A nanobody against a DUF6416 domain protein from Serinicoccus marinus

The starting design is a 112-residue nanobody that lies against a mostly helical surface of its target, a DUF6416 domain-containing protein from Serinicoccus marinus. All structures and binding effects described here are predicted by computation, and none has been measured in the laboratory.

Target sequence: MNSQNVTVLVPSDRIAAFYAAFARWLEDGSEMAQEASSVSTSVWTDGDETLAAEVWSKFTVAARKVFDVMIDNPGKHYGSERLAELAGLETMYMLAGMVSWPKKHCERAGKEPLFRTHSLSTGGSNYWMEETTARVFREARDMA

Starting nanobody: EVQLVESGGGLVQAGGSLRLSCVASGIILSIGENAWYRQPPGNERDWVATIYDDDTDYADSVKGRFTVSRDNAKNTLYLQMNSLEPEDTATYYCWDGEKDIWGQGTLVTVSS

This is the structural model for those sequences.
């Protein structure tokens, strides 16, 4: 039997969640450590403007053009073709590439993505930014 | 003065492999986001793969078959393409996100 002692620090308000994940891991195999490490993100809220500015600074010019459309029109839903057109992208098929790393930058900062998306049954996606997120990133953009 | 130059394209049979290279001058690739895009004949340019800070992401259609990598000493971006299919036929473009610049492309033709 191959065993190792592992010691981890678990936030007090997360202990019950940790034990639930660990029990599932014991039943289903070795997935617990990966799941536990990936759970901790929060939504963008007022007060996050400095963190948002740091994240915004890592975006490419092309990504910022996409997000400018949504920041300037909070809550509005865009289909992939319309969003790409407004952002000046050659095709809607470029969107996934342009927003891939912005999502990862948010995650690395402990935050949910700055935009929402919903896949359409006809292909493509709807994209939008919640009003609070748009307000936070508008302030962050102005700091830059 | 800032250039991205792709090479390594050509004709290959289905199931084959090919490695594309993109040599950068006038910029340093290792500090930015770099990607491969492709444009099939008569179709629109589509995302293939992105690399940033040694982490990678891929379009679903190439995941498991293509690998993007970067050689910082040579200032070169690579795309290793395995298990090629006729649908992979396209002009492949290198992109640098810091400067938002494109190479001129290299044609890959996959025959059945």
């Amino acid at each position: 039997m191959n065993s190792q002692n592992v010691t981890v620090l678990v936030p007090s308000d997360r202990i019950a969640a940790f034990y639930a994940a660990f029990a599932r891991w014991l039943e289903d195999g070795s997935e617990m450590a990966q799941e536990a490490s990936s759970v901790s993100t929060s939504v963008w809220t007022d007060g996050d403007e400095t963190l948002a500015a740091e994240v915004w600074s890592k975006f490419t010019v092309a990504a910022r053009k996409v997000f400018d459309v949504m920041i300037d029109n909070p809550g509005k839903h865009y289909g992939s073709e319309r969003l790409a057109e407004l952002a000046g992208l050659e095709t809607m098929y470029m969107l996934a590439g342009m927003v891939s790393w912005p999502k990862k930058h948010c995650e690395r900062a402990g935050k949910e993505p700055l935009f929402r998306t919903h896949s359409l049954s006809t292909g493509g996606s709807n994209y939008w930014m919640e009003e609070t997120t748009a307000r936070v990133f508008r302030e962050a953009r102005d700091m830059a | 003065e800032v250039q991205l130059v792709e090479s390594g394209g050509g004709l290959v049979q289905a199931g084959g492999s090919l490695r594309l290279s993109c040599v950068a001058s006038g910029i340093i690739l290792s500090i930015g986001e770099n990607a491969w895009y492709r444009q099939p004949p008569g179709n629109e340019r589509d995302w293939v793969a992105t690399i940033y800070d040694d982490d990678t992401d891929y379009a679903d259609s190439v995941k498991g078959r293509f690998t993007v990598s970067r050689d910082n000493a040579k200032n070169t971006l690579y795309l290793q393409m395995n298990s090629l299919e006729p649908e992979d036929t396209a002009t492949y473009y290198c992109w640098d996100g810091e400067k938002d610049i494109w190479g001129q492309g290299t044609l890959v033709t996959v025959s059945s």

Residues are numbered sequentially along each chain, without an antibody numbering scheme. Much of the contact comes from the binder's framework. Its Tyr37 and Trp102, together with Trp95 of CDR3, cover the target's Met94 and Met98, while its Trp47 lies over the target's Ala96 and Gly97. The binder's Glu44, Arg45 and Asp46 meet the target's Glu90, Thr91 and Tyr93, with a salt bridge from Arg45 to Glu90.

Further along, the target's Trp101 is surrounded by the binder's Glu33, from CDR1, and Thr50, Tyr52 and Asp55, from CDR2. Asp53 and Asp55 of that loop both pair with the target's Arg108, and Asp57 reaches the target's Ser100 and Lys104. Each mutant is compared with the baseline, meaning the best design up to that point.

1. Applied to this binder, I31L is predicted to be neutral for binding. Position 31 is in CDR1, and neither isoleucine nor leucine makes a lasting contact with the target from there. Moving the branch point of a hydrophobic side chain that takes no part in the interface would be expected to matter little. The starting design remains the baseline.

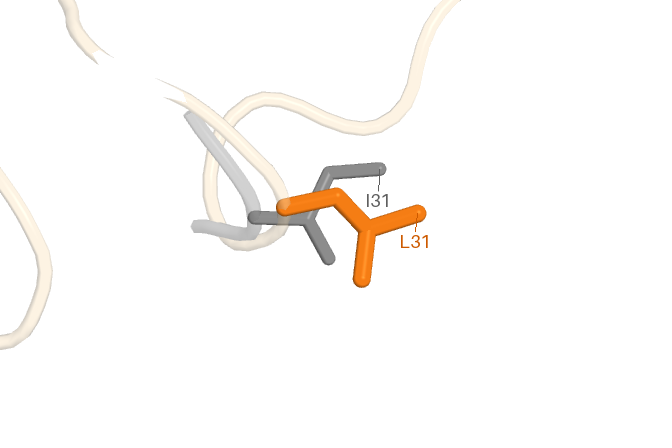
Close-up of I31L, with no target residue near enough to be drawn; in all close-ups the old side chain is gray, the new one orange and target residues blue. Each close-up shows one of several predicted models, with close polar atoms joined by dashes; a bond that most other predictions lack is treated as absent in the text.

2. E33N greatly hinders predicted binding. In the baseline, Glu33 of CDR1 rests against the target's Thr60 and Trp101. The asparagine mutant cannot be placed on the target with confidence, so there are no new contacts to interpret. Asparagine is both shorter and uncharged, and this mutant alone cannot say which difference matters. Glu33 stays.

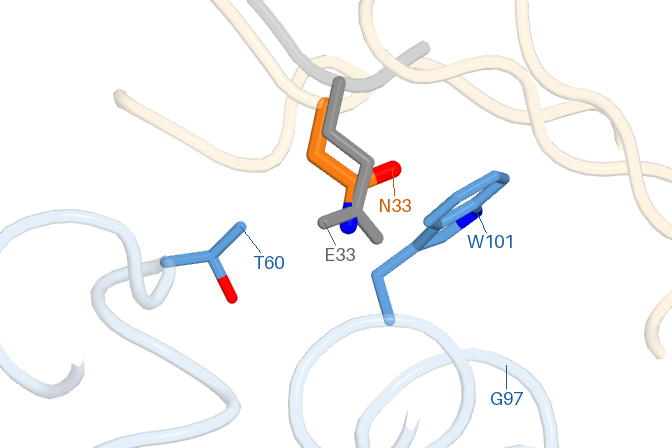
E33N, shown with the target's Thr60, Gly97 and Trp101.

3. The D57L mutant is classed as strongly affinity-enhancing in the predictions. Asp57, in CDR2, donates no nonpolar bulk to speak of: it hydrogen-bonds to the target's Ser100 and lies against Lys104. Leucine gives up both interactions and instead packs against Ser100 and Trp101. Elsewhere, the binder's Asp53 loses its salt bridge to the target's Arg108. A branched hydrocarbon beside the indole ring, with no carboxylate to strip of water, is apparently worth more than the polar contacts it costs. D57L becomes the baseline.

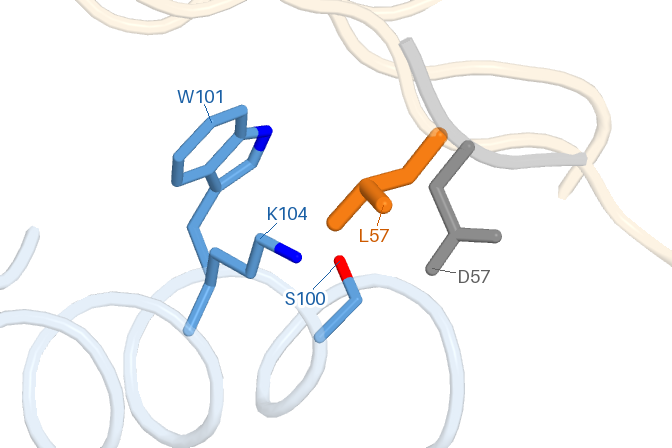
D57L, shown with the target's Ser100, Trp101 and Lys104.

4. Predicted affinity after D55I is sharply reduced. Asp55 of CDR2 does two jobs, lying against the target's Trp101 and forming a salt bridge with Arg108. Isoleucine keeps only the contact with the ring. The binder's Asp53 recovers its own bridge to Arg108, but that does not rescue the mutant. The likely lesson is that a carboxylate suits position 55 in particular, where it can meet the arginine from beside the tryptophan. The mutation is dropped.

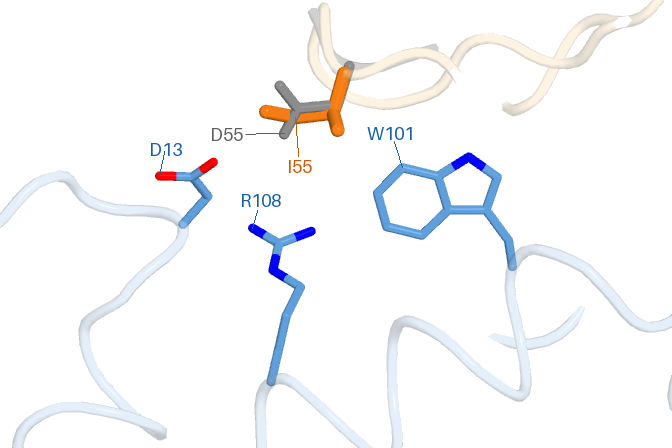
D55I, shown with the target's Asp13, Trp101 and Arg108.

5. The computed verdict on D55Y is a large loss. Aspartate's contacts with the target's Trp101 and Arg108 give way to a model with no reliable binding position. Tyrosine can in principle stack against either an indole or a guanidinium group, but nothing suggests that it does so here. Both the aliphatic and the aromatic replacement remove the negative charge and add bulk, and the lost charge is a plausible common cause. The baseline keeps Asp55.

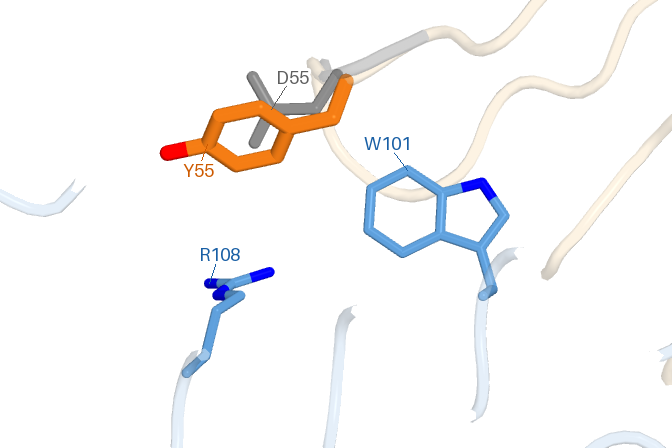
D55Y, shown with the target's Trp101 and Arg108.

6. With T50S, predicted binding gets better. Thr50, at the start of CDR2, presses against the target's Trp101, whereas serine only grazes Gly97, Ser100 and Trp101. The mutation keeps the hydroxyl and removes a methyl group, so lighter contact accompanies the better result. My reading is that space is tight here, and a smaller side chain lets the neighboring binder residues settle around the tryptophan. The baseline now carries T50S/D57L.

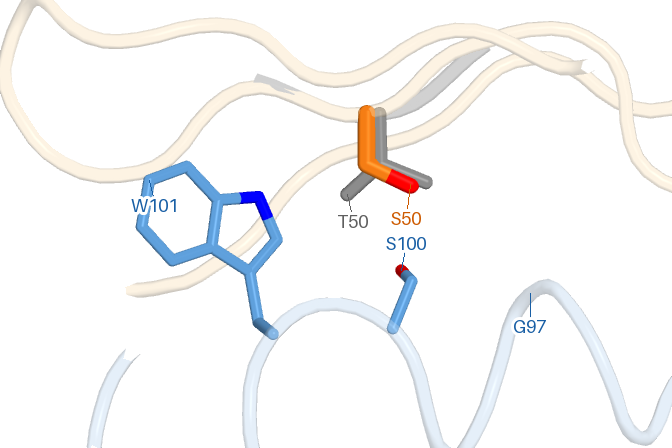
T50S, shown with the target's Gly97, Ser100 and Trp101.

7. In this background, I31E is predicted to be neutral for binding. Glutamate, like the isoleucine it replaces, finds no consistent partner on the target. This CDR1 position has now accepted both a different hydrophobic shape and a negative charge, as one would expect of a side chain outside the interface. With nothing gained, Ile31 is retained.

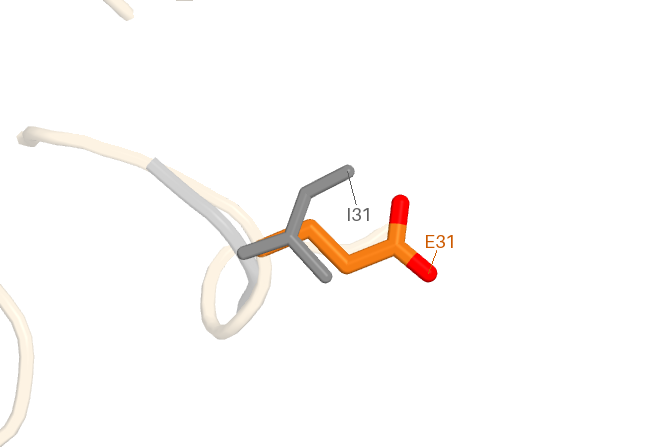
I31E, with no target residue near enough to be drawn.

8. D100N is binding-neutral in the model. The binder's Asp100, in CDR3, sits at the rim of the interface and just brushes the target's Ala62, and asparagine does the same. The amide has almost the size and shape of the carboxylate, so the charge itself seems dispensable here. The baseline is unchanged.

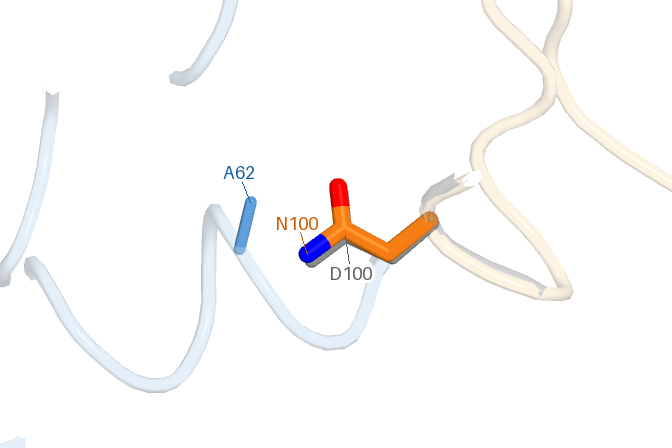
D100N beside the target's Ala62, with the old binder laid onto the new pose.

9. Y52L falls among the strongly affinity-reducing mutations, by prediction. Tyr52 of CDR2 lies against both Trp101 and His105 of the target, and leucine reaches only Trp101. The binder's Ser50 gains a hydrogen bond to Trp101, while its Asp55 stops packing against Arg108. It is tempting to blame the missing histidine contact, but the neighbors change too, and the contacts do not single out a cause. Leucine's branched shape may simply fit this part of the loop poorly. Tyr52 stays.

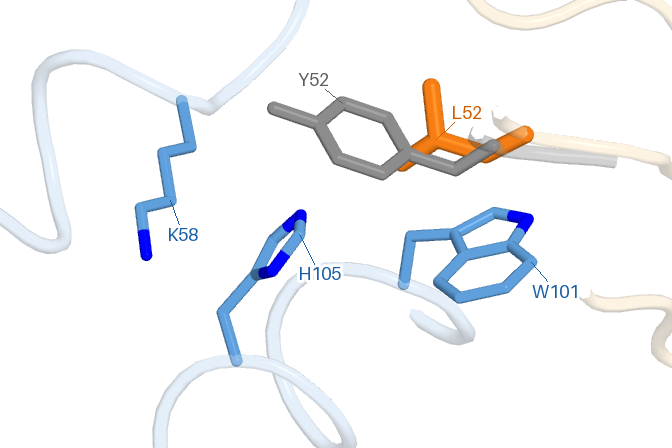
Y52L, shown with the target's Lys58, Trp101 and His105.

10. After S50M, computed affinity is greatly reduced. The binder's Ser50 makes only glancing contact with the target's Gly97, Ser100 and Trp101, and with methionine in its place the model no longer settles on a credible complex. Light contact need not mean that there is a cavity to fill. Serine does better than threonine and methionine does much worse than serine, which suggests there is little room against this helix. Ser50 is kept.

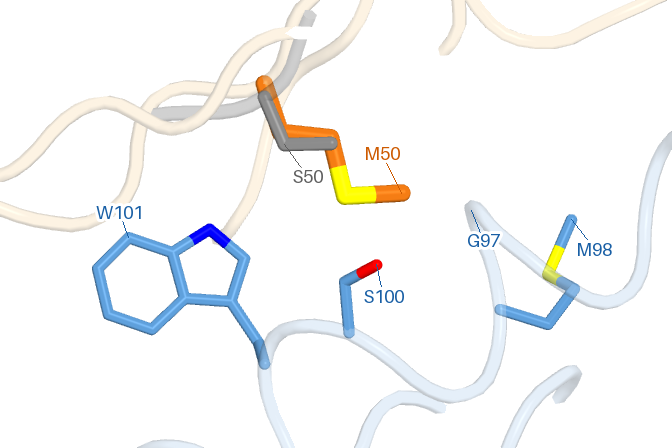
S50M, shown with the target's Gly97, Met98, Ser100 and Trp101.

11. For D100A, the predicted verdict is a loss. The binder's Asp100 has only a faint contact with the target's Ala62, and alanine makes no persistent contact at all. So small a change at the interface hardly explains the result. Since asparagine is tolerated, a polar side chain of this size may help hold the shape of CDR3, although that is conjecture. The mutation is not carried forward.

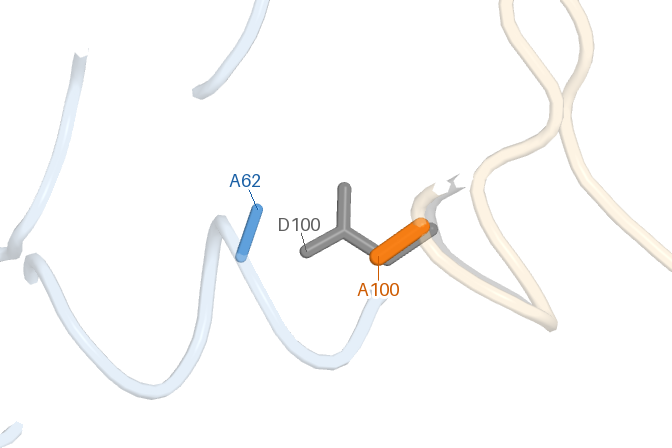
D100A, shown with the target's Ala62.

12. When it comes to T56V, binding is expected to get better. Threonine and valine are nearly the same shape, and at this CDR2 position each only skims the target's Trp101. The visible changes are nearby: the binder's Ser50 gains a backbone hydrogen bond with Trp101, and its Asp55 loses a packing contact with Arg108, though their salt bridge is present in the resulting design. Replacing a hydroxyl with a methyl may seat the loop a little differently. Ser50 also gains a hydrogen bond in the unfavorable Y52L mutant, so such a bond is no guarantee of improvement. The baseline becomes T50S/T56V/D57L.

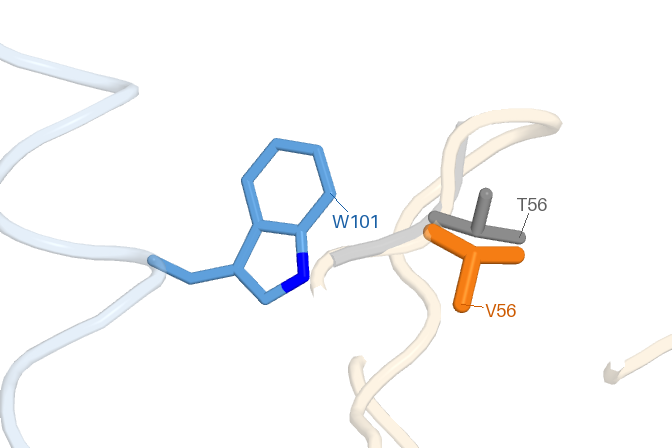
T56V, shown with the target's Trp101.

13. Applied to this baseline, E33D is predicted to be highly detrimental to binding. Glu33 of CDR1 spans the target's Thr60 and Trp101, while aspartate, one methylene shorter, keeps Thr60 and loses the tryptophan. This time the charge is preserved, so it cannot be enough on its own. Asparagine is similarly short and also fares badly, which points to reach as the probable requirement. Glu33 is retained.

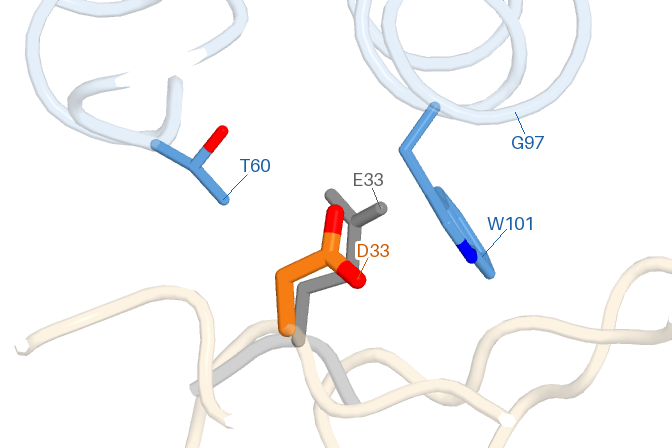
E33D, shown with the target's Thr60, Gly97 and Trp101.

14. S50M, now made alongside Val56, severely hinders modelled binding. In this baseline the binder's Ser50 has its backbone hydrogen bond with the target's Trp101. With methionine, the binder again has no dependable placement on the target. The same result in two backgrounds strengthens the inference that a long side chain cannot be accommodated here. The baseline stands.

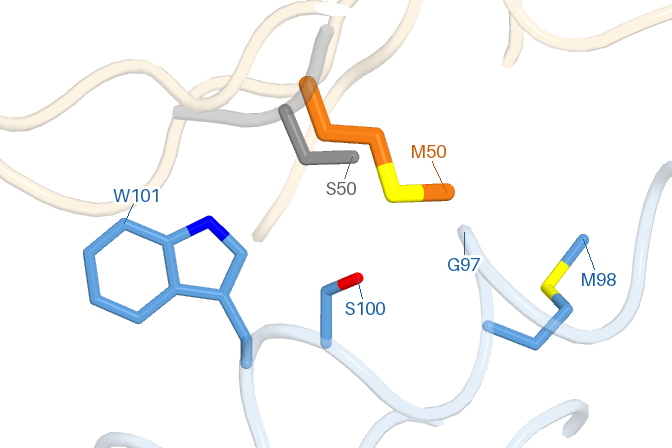
S50M in the Val56 background, shown with the target's Gly97, Met98, Ser100 and Trp101.

15. The predictions class G97D as strongly affinity-reducing. The binder's Gly97, in CDR3, makes only slight contact with the target's Thr60 and Val61. Aspartate packs against Thr60 and hydrogen-bonds to the backbone of Val61, which looks attractive locally. However, the binder's Tyr37 loses the target's Met98, and its Asp46 loses the target's Tyr93. The added side chain may lever the framework away from its seat, or the loop may need the backbone freedom of glycine. The baseline keeps its glycine.

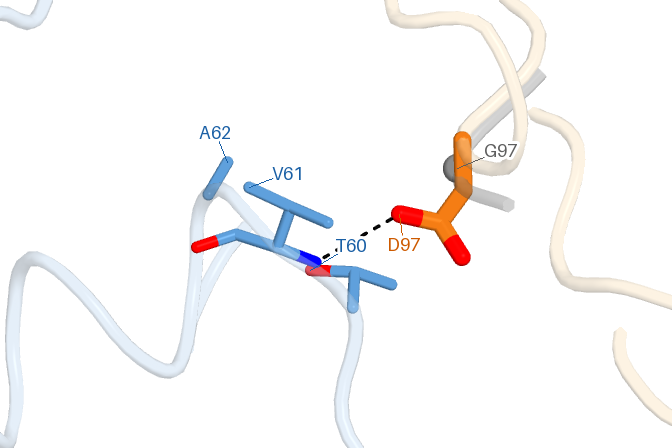
G97D, shown with the target's Thr60, Val61 and Ala62.

16. Predicted affinity after Y52S is essentially unchanged. In the current baseline, Tyr52 of CDR2 contacts the target's Lys58, Trp101 and His105, while serine keeps only Trp101. The aromatic ring and the histidine contact therefore look dispensable, and their loss is unlikely to be the whole explanation for Y52L. A small polar residue may be easier to accommodate than a branched hydrophobic one, but the two mutants have different baselines and their contacts do not account for the gap. Tyr52 remains.

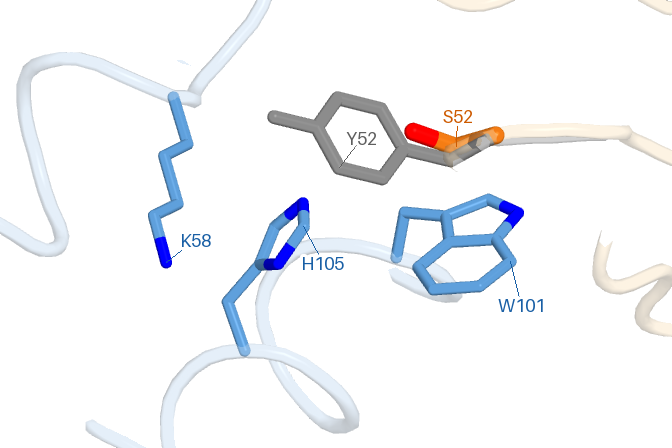
Y52S, shown with the target's Lys58, Trp101 and His105.

17. The computed verdict on L57M is a heavy loss. Leucine at this CDR2 position packs against the target's Ser100 and Trp101, and methionine keeps both while extending to Lys104. Meanwhile the binder's Trp47 loses its contact with the target's Ser100, and its Ser50 loses the backbone hydrogen bond with Trp101. The longer, more flexible side chain seems to disturb the fit of its neighbors. Leucine outperforms both aspartate and methionine, so compact shape probably matters as well as hydrophobicity. Leu57 is kept.

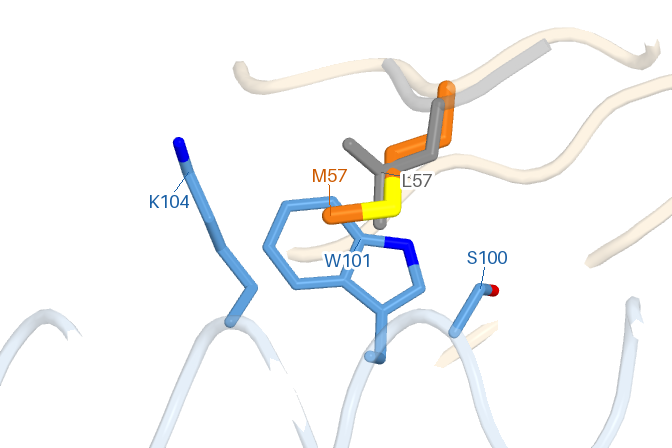
L57M, shown with the target's Ser100, Trp101 and Lys104.

The best design overall is T50S/T56V/D57L, with all of its mutations in CDR2. It is predicted to bind far better than the starting nanobody, and its interface is modelled with confidence.

Final nanobody: EVQLVESGGGLVQAGGSLRLSCVASGIILSIGENAWYRQPPGNERDWVASIYDDDVLYADSVKGRFTVSRDNAKNTLYLQMNSLEPEDTATYYCWDGEKDIWGQGTLVTVSS

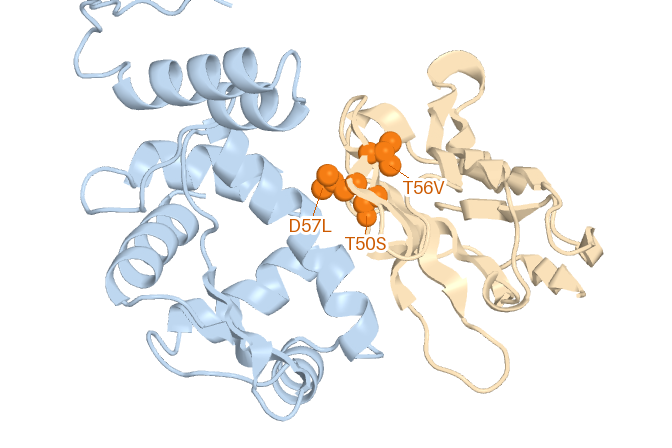
The whole final complex, with the target pale blue, the binder pale orange and the side chains that differ from the start shown as orange spheres.

What the predictions favor against this target is a close fit around its Trp101. On the binder, that means the reach of glutamate at 33, a small serine at 50, valine over threonine at 56 and a compact hydrophobic leucine at 57. They also favor aspartate at 55, paired with the target's Arg108. Position 52 accepts tyrosine or serine, position 100 accepts aspartate or asparagine, and position 31 is indifferent to the changes tried.

The rest of the modelled interface rests on the binder's Tyr37, Trp47, Trp95 and Trp102, over the target surface around Met94 and Met98, and on binder residues 44 to 46, including the salt bridge from Arg45 to the target's Glu90. None of these is mutated here, so their importance is inferred from contacts alone.

The predictions argue against shortening binder residue 33, replacing the acid at 55 with a bulky neutral group, and placing methionine at 50 or 57, leucine at 52, aspartate at 97 or alanine at 100. They also caution against adding a local contact at the expense of the surrounding fit, as both G97D and L57M appear to do.